Q: What surface does the binder cover on the target, the phosphocarrier protein HPr from Aquisphaera?

Target: METRVDADAECPAPVARREVTIVNAYGLHMRPSTRFVKLAGTFRSDVWVDFRGARANGKSLLEMTCLGAEHGTSLEIEAKGPDAEQAVAALAELVAAGFHMDDENS

Starting binder: EELSEEEIEDYMEFFEQVKEEMENTSKEQYKKAYKNVKKEFKKMKSEGLMPDPEFKKKADEILEKLTERGDQ

Modelled complex:
Amino acid sequence: METRVDADAECPAPVARREVTIVNAYGLHMRPSTRFVKLAGTFRSDVWVDFRGARANGKSLLEMTCLGAEHGTSLEIEAKGPDAEQAVAALAELVAAGFHMDDENS
Amino acid sequence: EELSEEEIEDYMEFFEQVKEEMENTSKEQYKKAYKNVKKEFKKMKSEGLMPDPEFKKKADEILEKLTERGDQ
Repeated sequence: METRVDADAECPAPVARREVTIVNAYGLHMRPSTRFVKLAGTFRSDVWVDFRGARANGKSLLEMTCLGAEHGTSLEIEAKGPDAEQAVAALAELVAAGFHMDDENS
Repeated sequence: EELSEEEIEDYMEFFEQVKEEMENTSKEQYKKAYKNVKKEFKKMKSEGLMPDPEFKKKADEILEKLTERGDQ
């Protein structure tokens, strides 16, 4: 039996995941999607959002808008890349803060 | 009901990002983008979300550009 450690073995890219709940009254429509995609675009990592079995590219405004996530439902944010943990943390905070859209939380 | 200045700014940013996405998107994703944007504009009009003239002008420009690219 031979054991061999391959020094050039492929290193997996960092992956981070966070589940977060939609708190703004109208859910993931055009305005919150715009804010999410804008923030996601500042990160180097790939970003995806999963909702009820549907998966959207977190840097695609049209895909995010099409998810239709509603108030009180949960999303899973996934990022893969060099700043994946920072991306997930920032995006999750944005979602938890109601996308900073105080006019929808009244 | 009339949109606030903050809402108008968010929608203007939405339109600009959609425009950039369409310019850098494959033909398959372009068709998907066209369908989604057209649906959202129709919803805005039917709900009475009638922003100022500059907002409407920008939205019409995007719709016309989408129609031109989608038509033979």

A: Mainly two helical stretches. One presents the target's Met30, Arg31 and Arg35; the other presents Leu61, Leu62 and Cys66, just after Ser60. The binder lays its first two helices across this mix of hydrophobic and positive side chains. Every structure and binding outcome here is predicted, not measured.

Q: How does Asp10Glu/Phe14Tyr/Glu21Lys/Asp60Glu stack up against the starting binder?

A: Behind it in predicted binding, with no reliable pose. In the starting design, the binder's Asp10 pairs with the target's Arg31 and Arg35, Phe14 rests on Met30 and Leu61, and Glu21 hydrogen-bonds to Ser60 and the Leu61 backbone. The binder's Asp60 makes no lasting contact. Glu21Lys is the plausible culprit, since lysine cannot accept those hydrogen bonds.

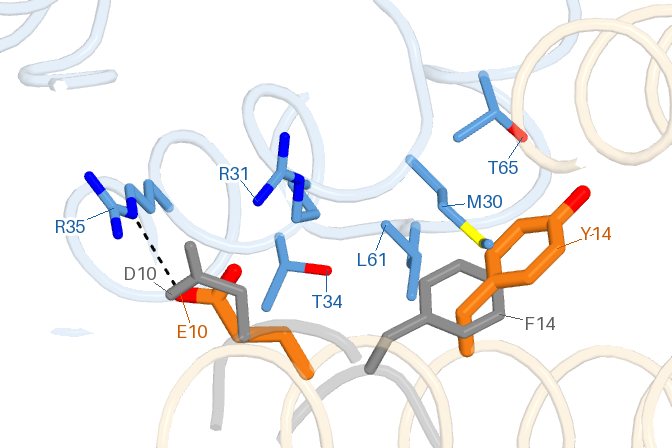
Phe14Tyr and Asp10Glu near the target's Met30, Arg31, Arg35 and Leu61, with old side chains gray, new ones orange and target residues blue. The close-ups each come from a single predicted structure, whose polar contacts are dashed; the text follows the consensus of the predictions, so the two can differ.

Q: Is binding enhanced by Gln17Glu/Glu21Met?

A: No, it is predicted to diminish, and the placement becomes uncertain. The binder's Gln17 lies against the target's Leu61, where a charge may be unwelcome, while methionine at 21 removes the carboxylate that engages Ser60. Either could matter.

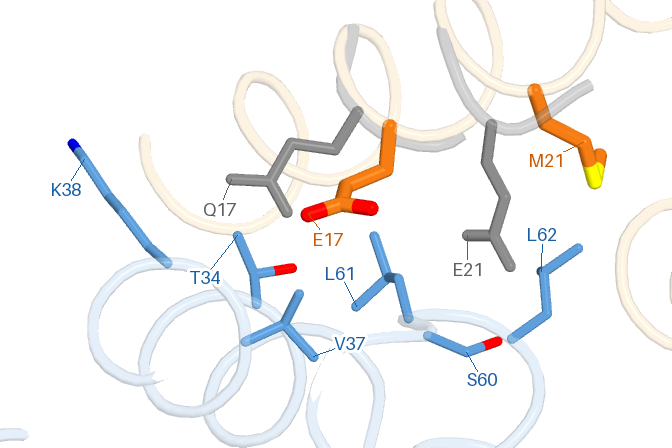
Glu21Met and Gln17Glu, overlaid on the earlier pose, near the target's Ser60, Leu61 and Leu62.

Q: What does Tyr11Leu/Glu21Lys do to affinity?

A: It lowers predicted affinity, again without a dependable pose. The binder's Tyr11 covers the target's Met30 and Arg31, and leucine offers less surface for that. Glu21 is also replaced, so the blame cannot be divided.

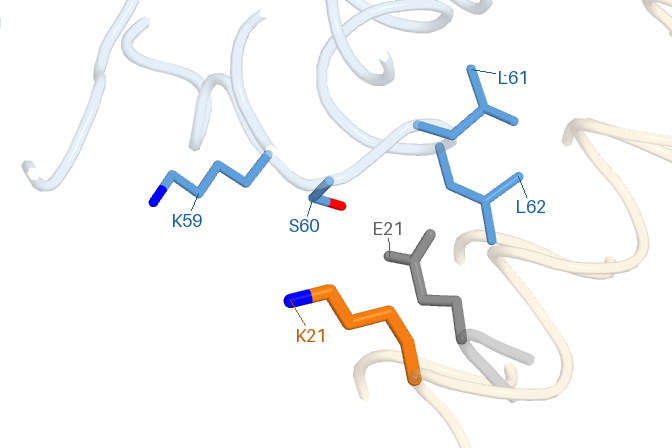
Glu21Lys, overlaid on the earlier pose, beside the target's Ser60, Leu61 and Leu62.

Q: How's binding affected by Glu7Gln/Lys43Arg?

A: Positively, by prediction, and this becomes the running best. The binder's Glu7 forms a salt bridge with the target's Arg31 but sits near the like-charged Asp103. Neutral glutamine rests against both, probably easing the repulsion. Arg43 reaches the target's Tyr26, which the lysine does not steadily touch. The binder's Glu47 also gains a hydrogen bond to Tyr26, and its Glu13 meets Lys38.

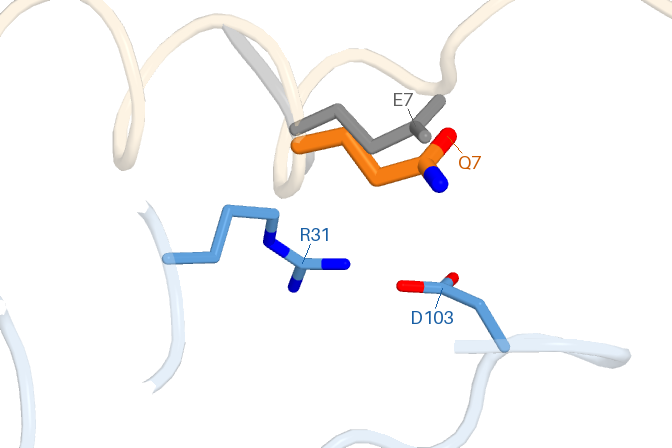
Glu7Gln with the target's Arg31 and Asp103.

Q: Is Asp10Arg/Phe41Tyr an upgrade?

A: No, it's a large predicted downgrade, with no trustworthy pose. Arginine replaces an acid paired with the target's Arg31 and Arg35, so repulsion is a likely cause. The binder's Phe41, which touches Met30, changes too.

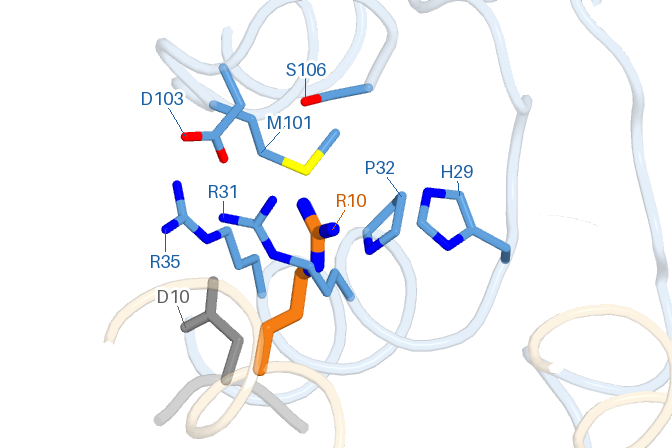
Asp10Arg, overlaid on the earlier pose, near the target's Arg31, Arg35 and Asp103.

Q: Would Glu21Arg/Glu47Arg help or hurt?

A: It is expected to hurt, and the binder finds no convincing placement. Its Glu21 hydrogen-bonds to the target's Ser60 and the backbone of Leu61 and Leu62, and its Glu47 to Tyr26. Arginine's side chain donates hydrogen bonds, so it probably cannot stand in for these acceptors.

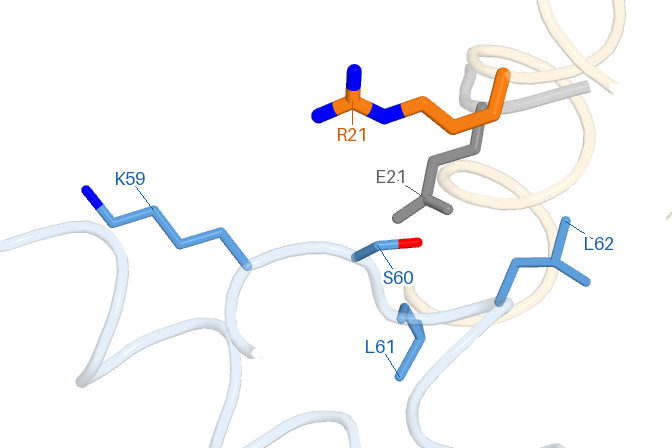
Glu21Arg beside the target's Ser60, Leu61 and Leu62.

Q: How does Asp10Gln/Phe14Tyr compare with the running best?

A: Roughly level in predicted binding, so it is not kept. The binder's Gln10 hydrogen-bonds to the target's Arg31 but gives up the salt bridges. Tyr14 keeps the ring contacts with Met30, Leu61 and Thr65 and adds a hydrogen bond to Thr65. Gain and loss may cancel.

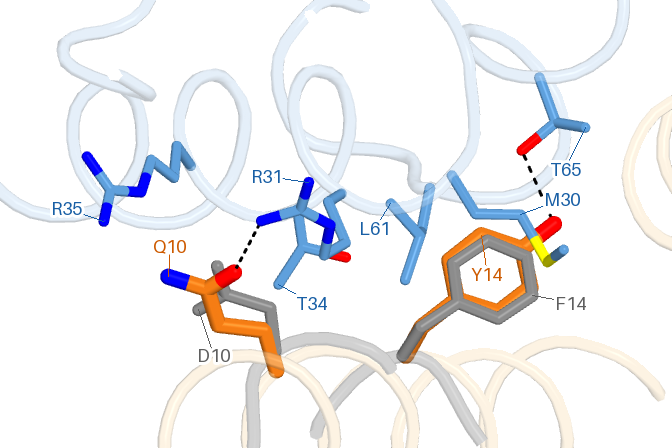
Phe14Tyr and Asp10Gln near the target's Met30, Arg31, Leu61 and Thr65.

Q: Does Glu6Leu/Tyr11Ile/Arg43Lys enhance binding?

A: No, predicted binding falls sharply and the pose is unresolved. The mutations remove the binder's acid facing the target's Arg35, its ring on Met30 and Arg31, and its arginine on Tyr26. Their individual costs are unknown.

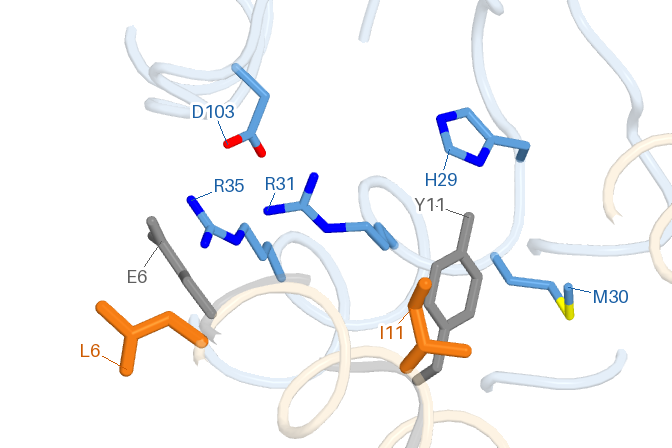
Glu6Leu and Tyr11Ile, overlaid on the earlier pose, near the target's Met30, Arg31 and Arg35.

Q: What does Phe41Tyr/Ala59Phe do to affinity?

A: It raises predicted affinity, and both are carried forward. The binder's Tyr41 loses steady contact with the target's Met30, but Phe59 reaches that methionine from the third helix, which the small alanine does not. The binder's Gln7 also gains a hydrogen bond to Asp103. Since Tyr41 is acceptable here, Asp10Arg looks more responsible for the earlier drop.

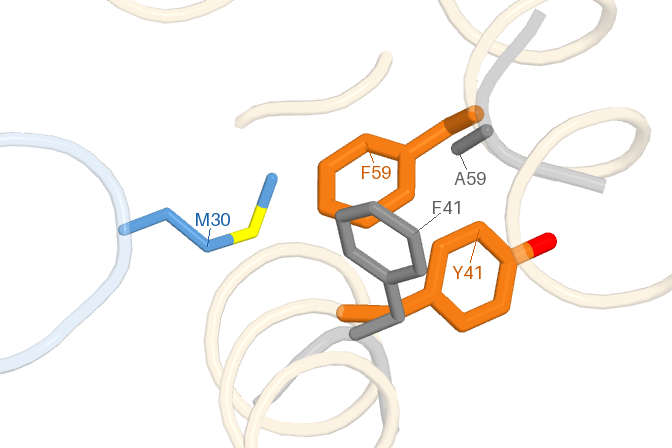
Ala59Phe and Phe41Tyr with the target's Met30.

Q: How's binding affected by Asp10Glu/Phe14Tyr/Val37Ile?

A: Positively in the prediction, making this the running best. The binder's Glu10 keeps the salt bridges to the target's Arg31 and Arg35, while Tyr14 adds its hydrogen bond to Thr65. Position 37 trades Met30 for Thr65 on becoming isoleucine. The first two mutations also appear in the first candidate, which strengthens the suspicion of Glu21Lys there.

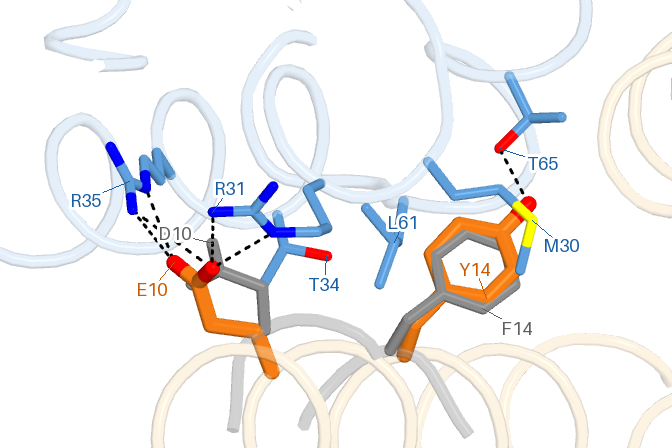
Phe14Tyr and Asp10Glu near the target's Arg31, Arg35, Leu61 and Thr65.

Q: Is Glu21Lys/Ala33Leu an upgrade over the running best?

A: No, it's a predicted downgrade. The binder's Leu33 sits more fully on the target's Leu62 and Thr65 than alanine does, but Lys21 only grazes Leu62, and the glutamate's hydrogen bonds are gone. Extra hydrophobic contact apparently cannot replace them.

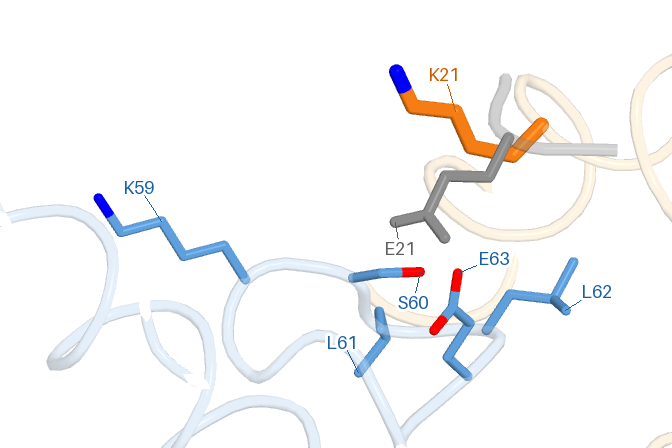
Glu21Lys beside the target's Ser60, Leu61 and Leu62.

Q: Would Gln7Trp/Tyr14Ala/Arg43Pro help or hurt?

A: It is predicted to hurt badly. The binder's Ala14 only brushes the target's Met30, Thr34 and Leu61, losing the ring's coverage and the Thr65 hydrogen bond. Trp7 touches Asp103 without hydrogen-bonding to it. Pro43 still meets Tyr26 but may distort the second helix, and the binder's Glu47 and Phe59 lose their contacts.

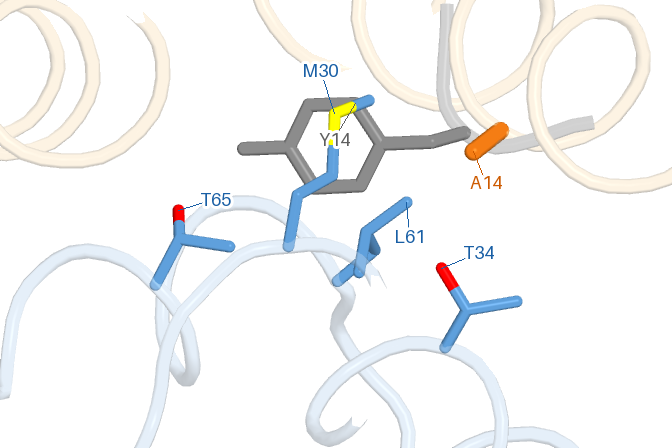
Tyr14Ala near the target's Met30, Thr34, Leu61 and Thr65.

Q: How does Tyr11Trp/Ile37Leu stack up?

A: Far behind in predicted binding. The binder's Trp11 touches the target's Met30 and Arg31 just as tyrosine does, and position 37 shifts from Thr65 to Met30. These contacts don't explain so large a drop.

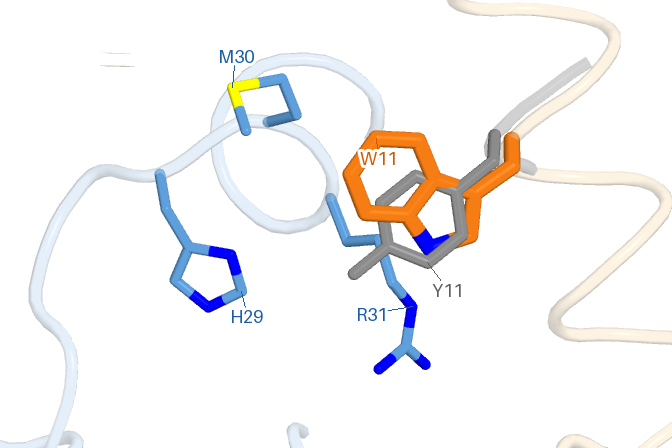
Tyr11Trp near the target's His29, Met30 and Arg31.

Q: Is binding enhanced by Thr25Ala/Glu47Gln?

A: Yes, greatly, according to the prediction, and both are kept. The binder's loop residue 25 has less contact with the target's Leu62 as alanine, and Gln47 preserves the hydrogen bond to Tyr26. That bond evidently needs no charge, but the contacts leave the gain unexplained.

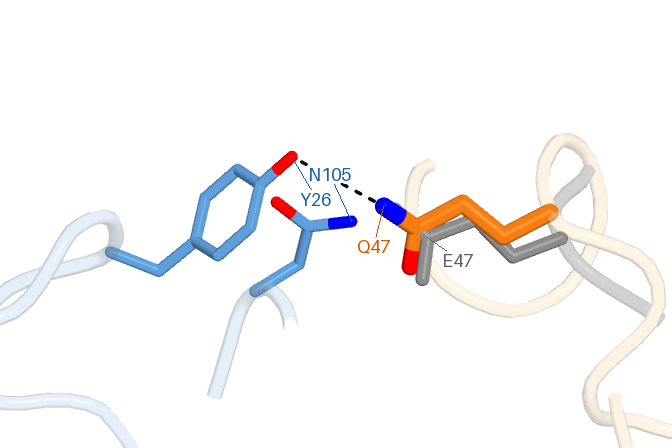
Glu47Gln with the target's Tyr26 and Asn105.

Q: What does Val18Met/Glu28Lys/Leu49Gln/Thr67Lys do to affinity?

A: It raises computed affinity, so this becomes the running best. The binder's Val18 touches the target's Leu61, whereas the longer, flexible methionine spans Leu61 and Leu62. Tyr14 loses some packing against Thr65 but keeps its hydrogen bond. The other mutated positions stay off the interface, so Met18 is the natural explanation, though it is not tested alone.

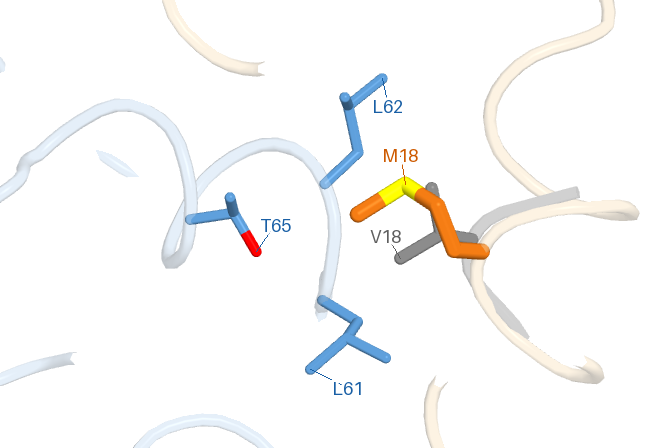
Val18Met near the target's Leu61, Leu62 and Thr65.

Q: How's binding affected by Glu13Lys/Glu21Asp?

A: It isn't, really, in the prediction, and the running best stays. The binder's Lys13 swaps a salt bridge with the target's Lys38 for a like-charge encounter. Asp21 loses Ser60 but still hydrogen-bonds to the backbone of Leu61 and Leu62. This suggests the backbone bonds are what count at 21, and that the Lys38 pairing is dispensable.

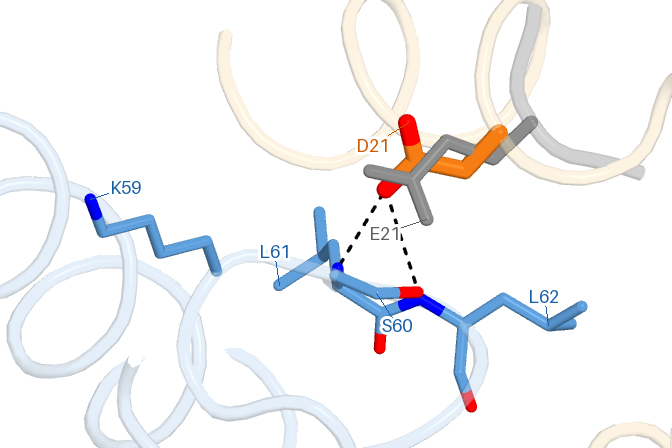
Glu21Asp beside the target's Ser60, Leu61 and Leu62.

Q: Is Glu10Ile/Glu40Arg an upgrade?

A: No, it's a predicted sideways move and is not kept. The binder's Ile10 rests on the target's Arg31 and Thr34 without salt bridges, while its Glu6 picks up Arg35, perhaps compensating. Arg40 retains the glutamate's hydrogen bond to His29 and trades a backbone bond to Met30 for one to Asn105, though it sits near the positive Arg31. The binder's Gln47 loses its bond to Tyr26.

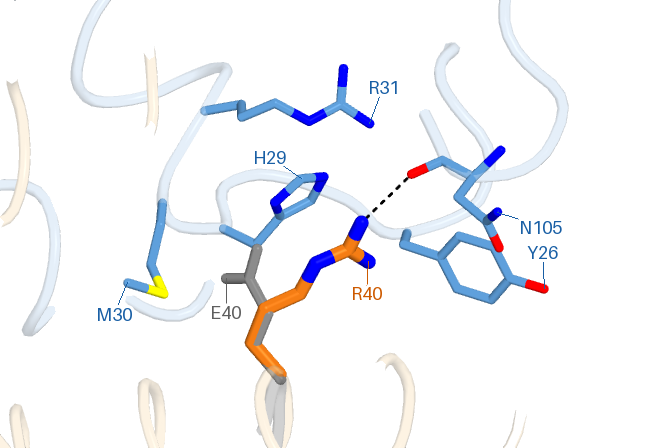
Glu40Arg near the target's His29, Met30, Arg31 and Asn105.

Q: Which design comes out best overall?

A: The candidate that introduces Val18Met, together with the mutations kept before it. Its predicted binding is far better than the starting binder's, and its modelled interface is confident.

Final binder: EELSEEQIEEYMEYFEQMKEEMENASKKQYKKAYKNIKKEYKRMKSQGQMPDPEFKKKFDEILEKLKERGDQ

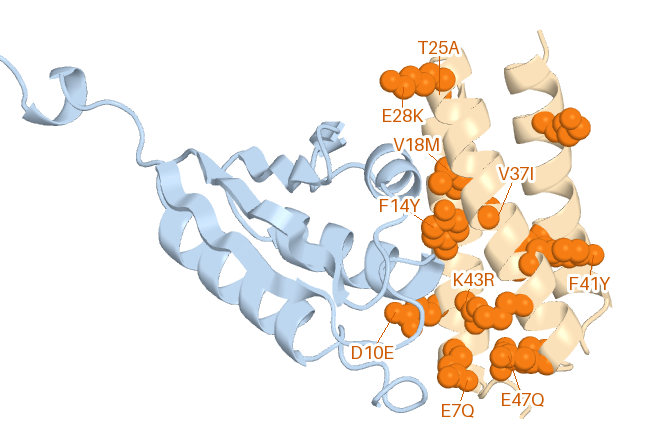
The final complex, with the target pale blue, the binder pale orange and side chains that differ from the start as orange spheres.

Q: What does this target want from a binder?

A: The predictions favor hydrophobic cover for the target's Met30, Leu61 and Leu62. On the binder, that means tyrosine at 11, tyrosine at 14 with its hydroxyl reaching Thr65, methionine at 18 and phenylalanine at 59, with isoleucine at 37 against Thr65. They also favor an acid at binder position 21 to accept hydrogen bonds from the backbone of the target's Leu61 and Leu62.

Around that core, they favor glutamate at binder position 10 facing the target's Arg31 and Arg35, although neutral residues are tolerated, and glutamine at 7 near Asp103. The binder's Arg43 and Gln47 suit the target's Tyr26, while positions 13 and 40 appear to accept either charge.

They disfavor lysine, arginine or methionine at binder position 21, arginine at 10, alanine at 14, proline at 43, and every replacement tried for Tyr11. Each mutation comes in a combination, so these preferences are inferences, firmest where they recur, as at 11 and 21.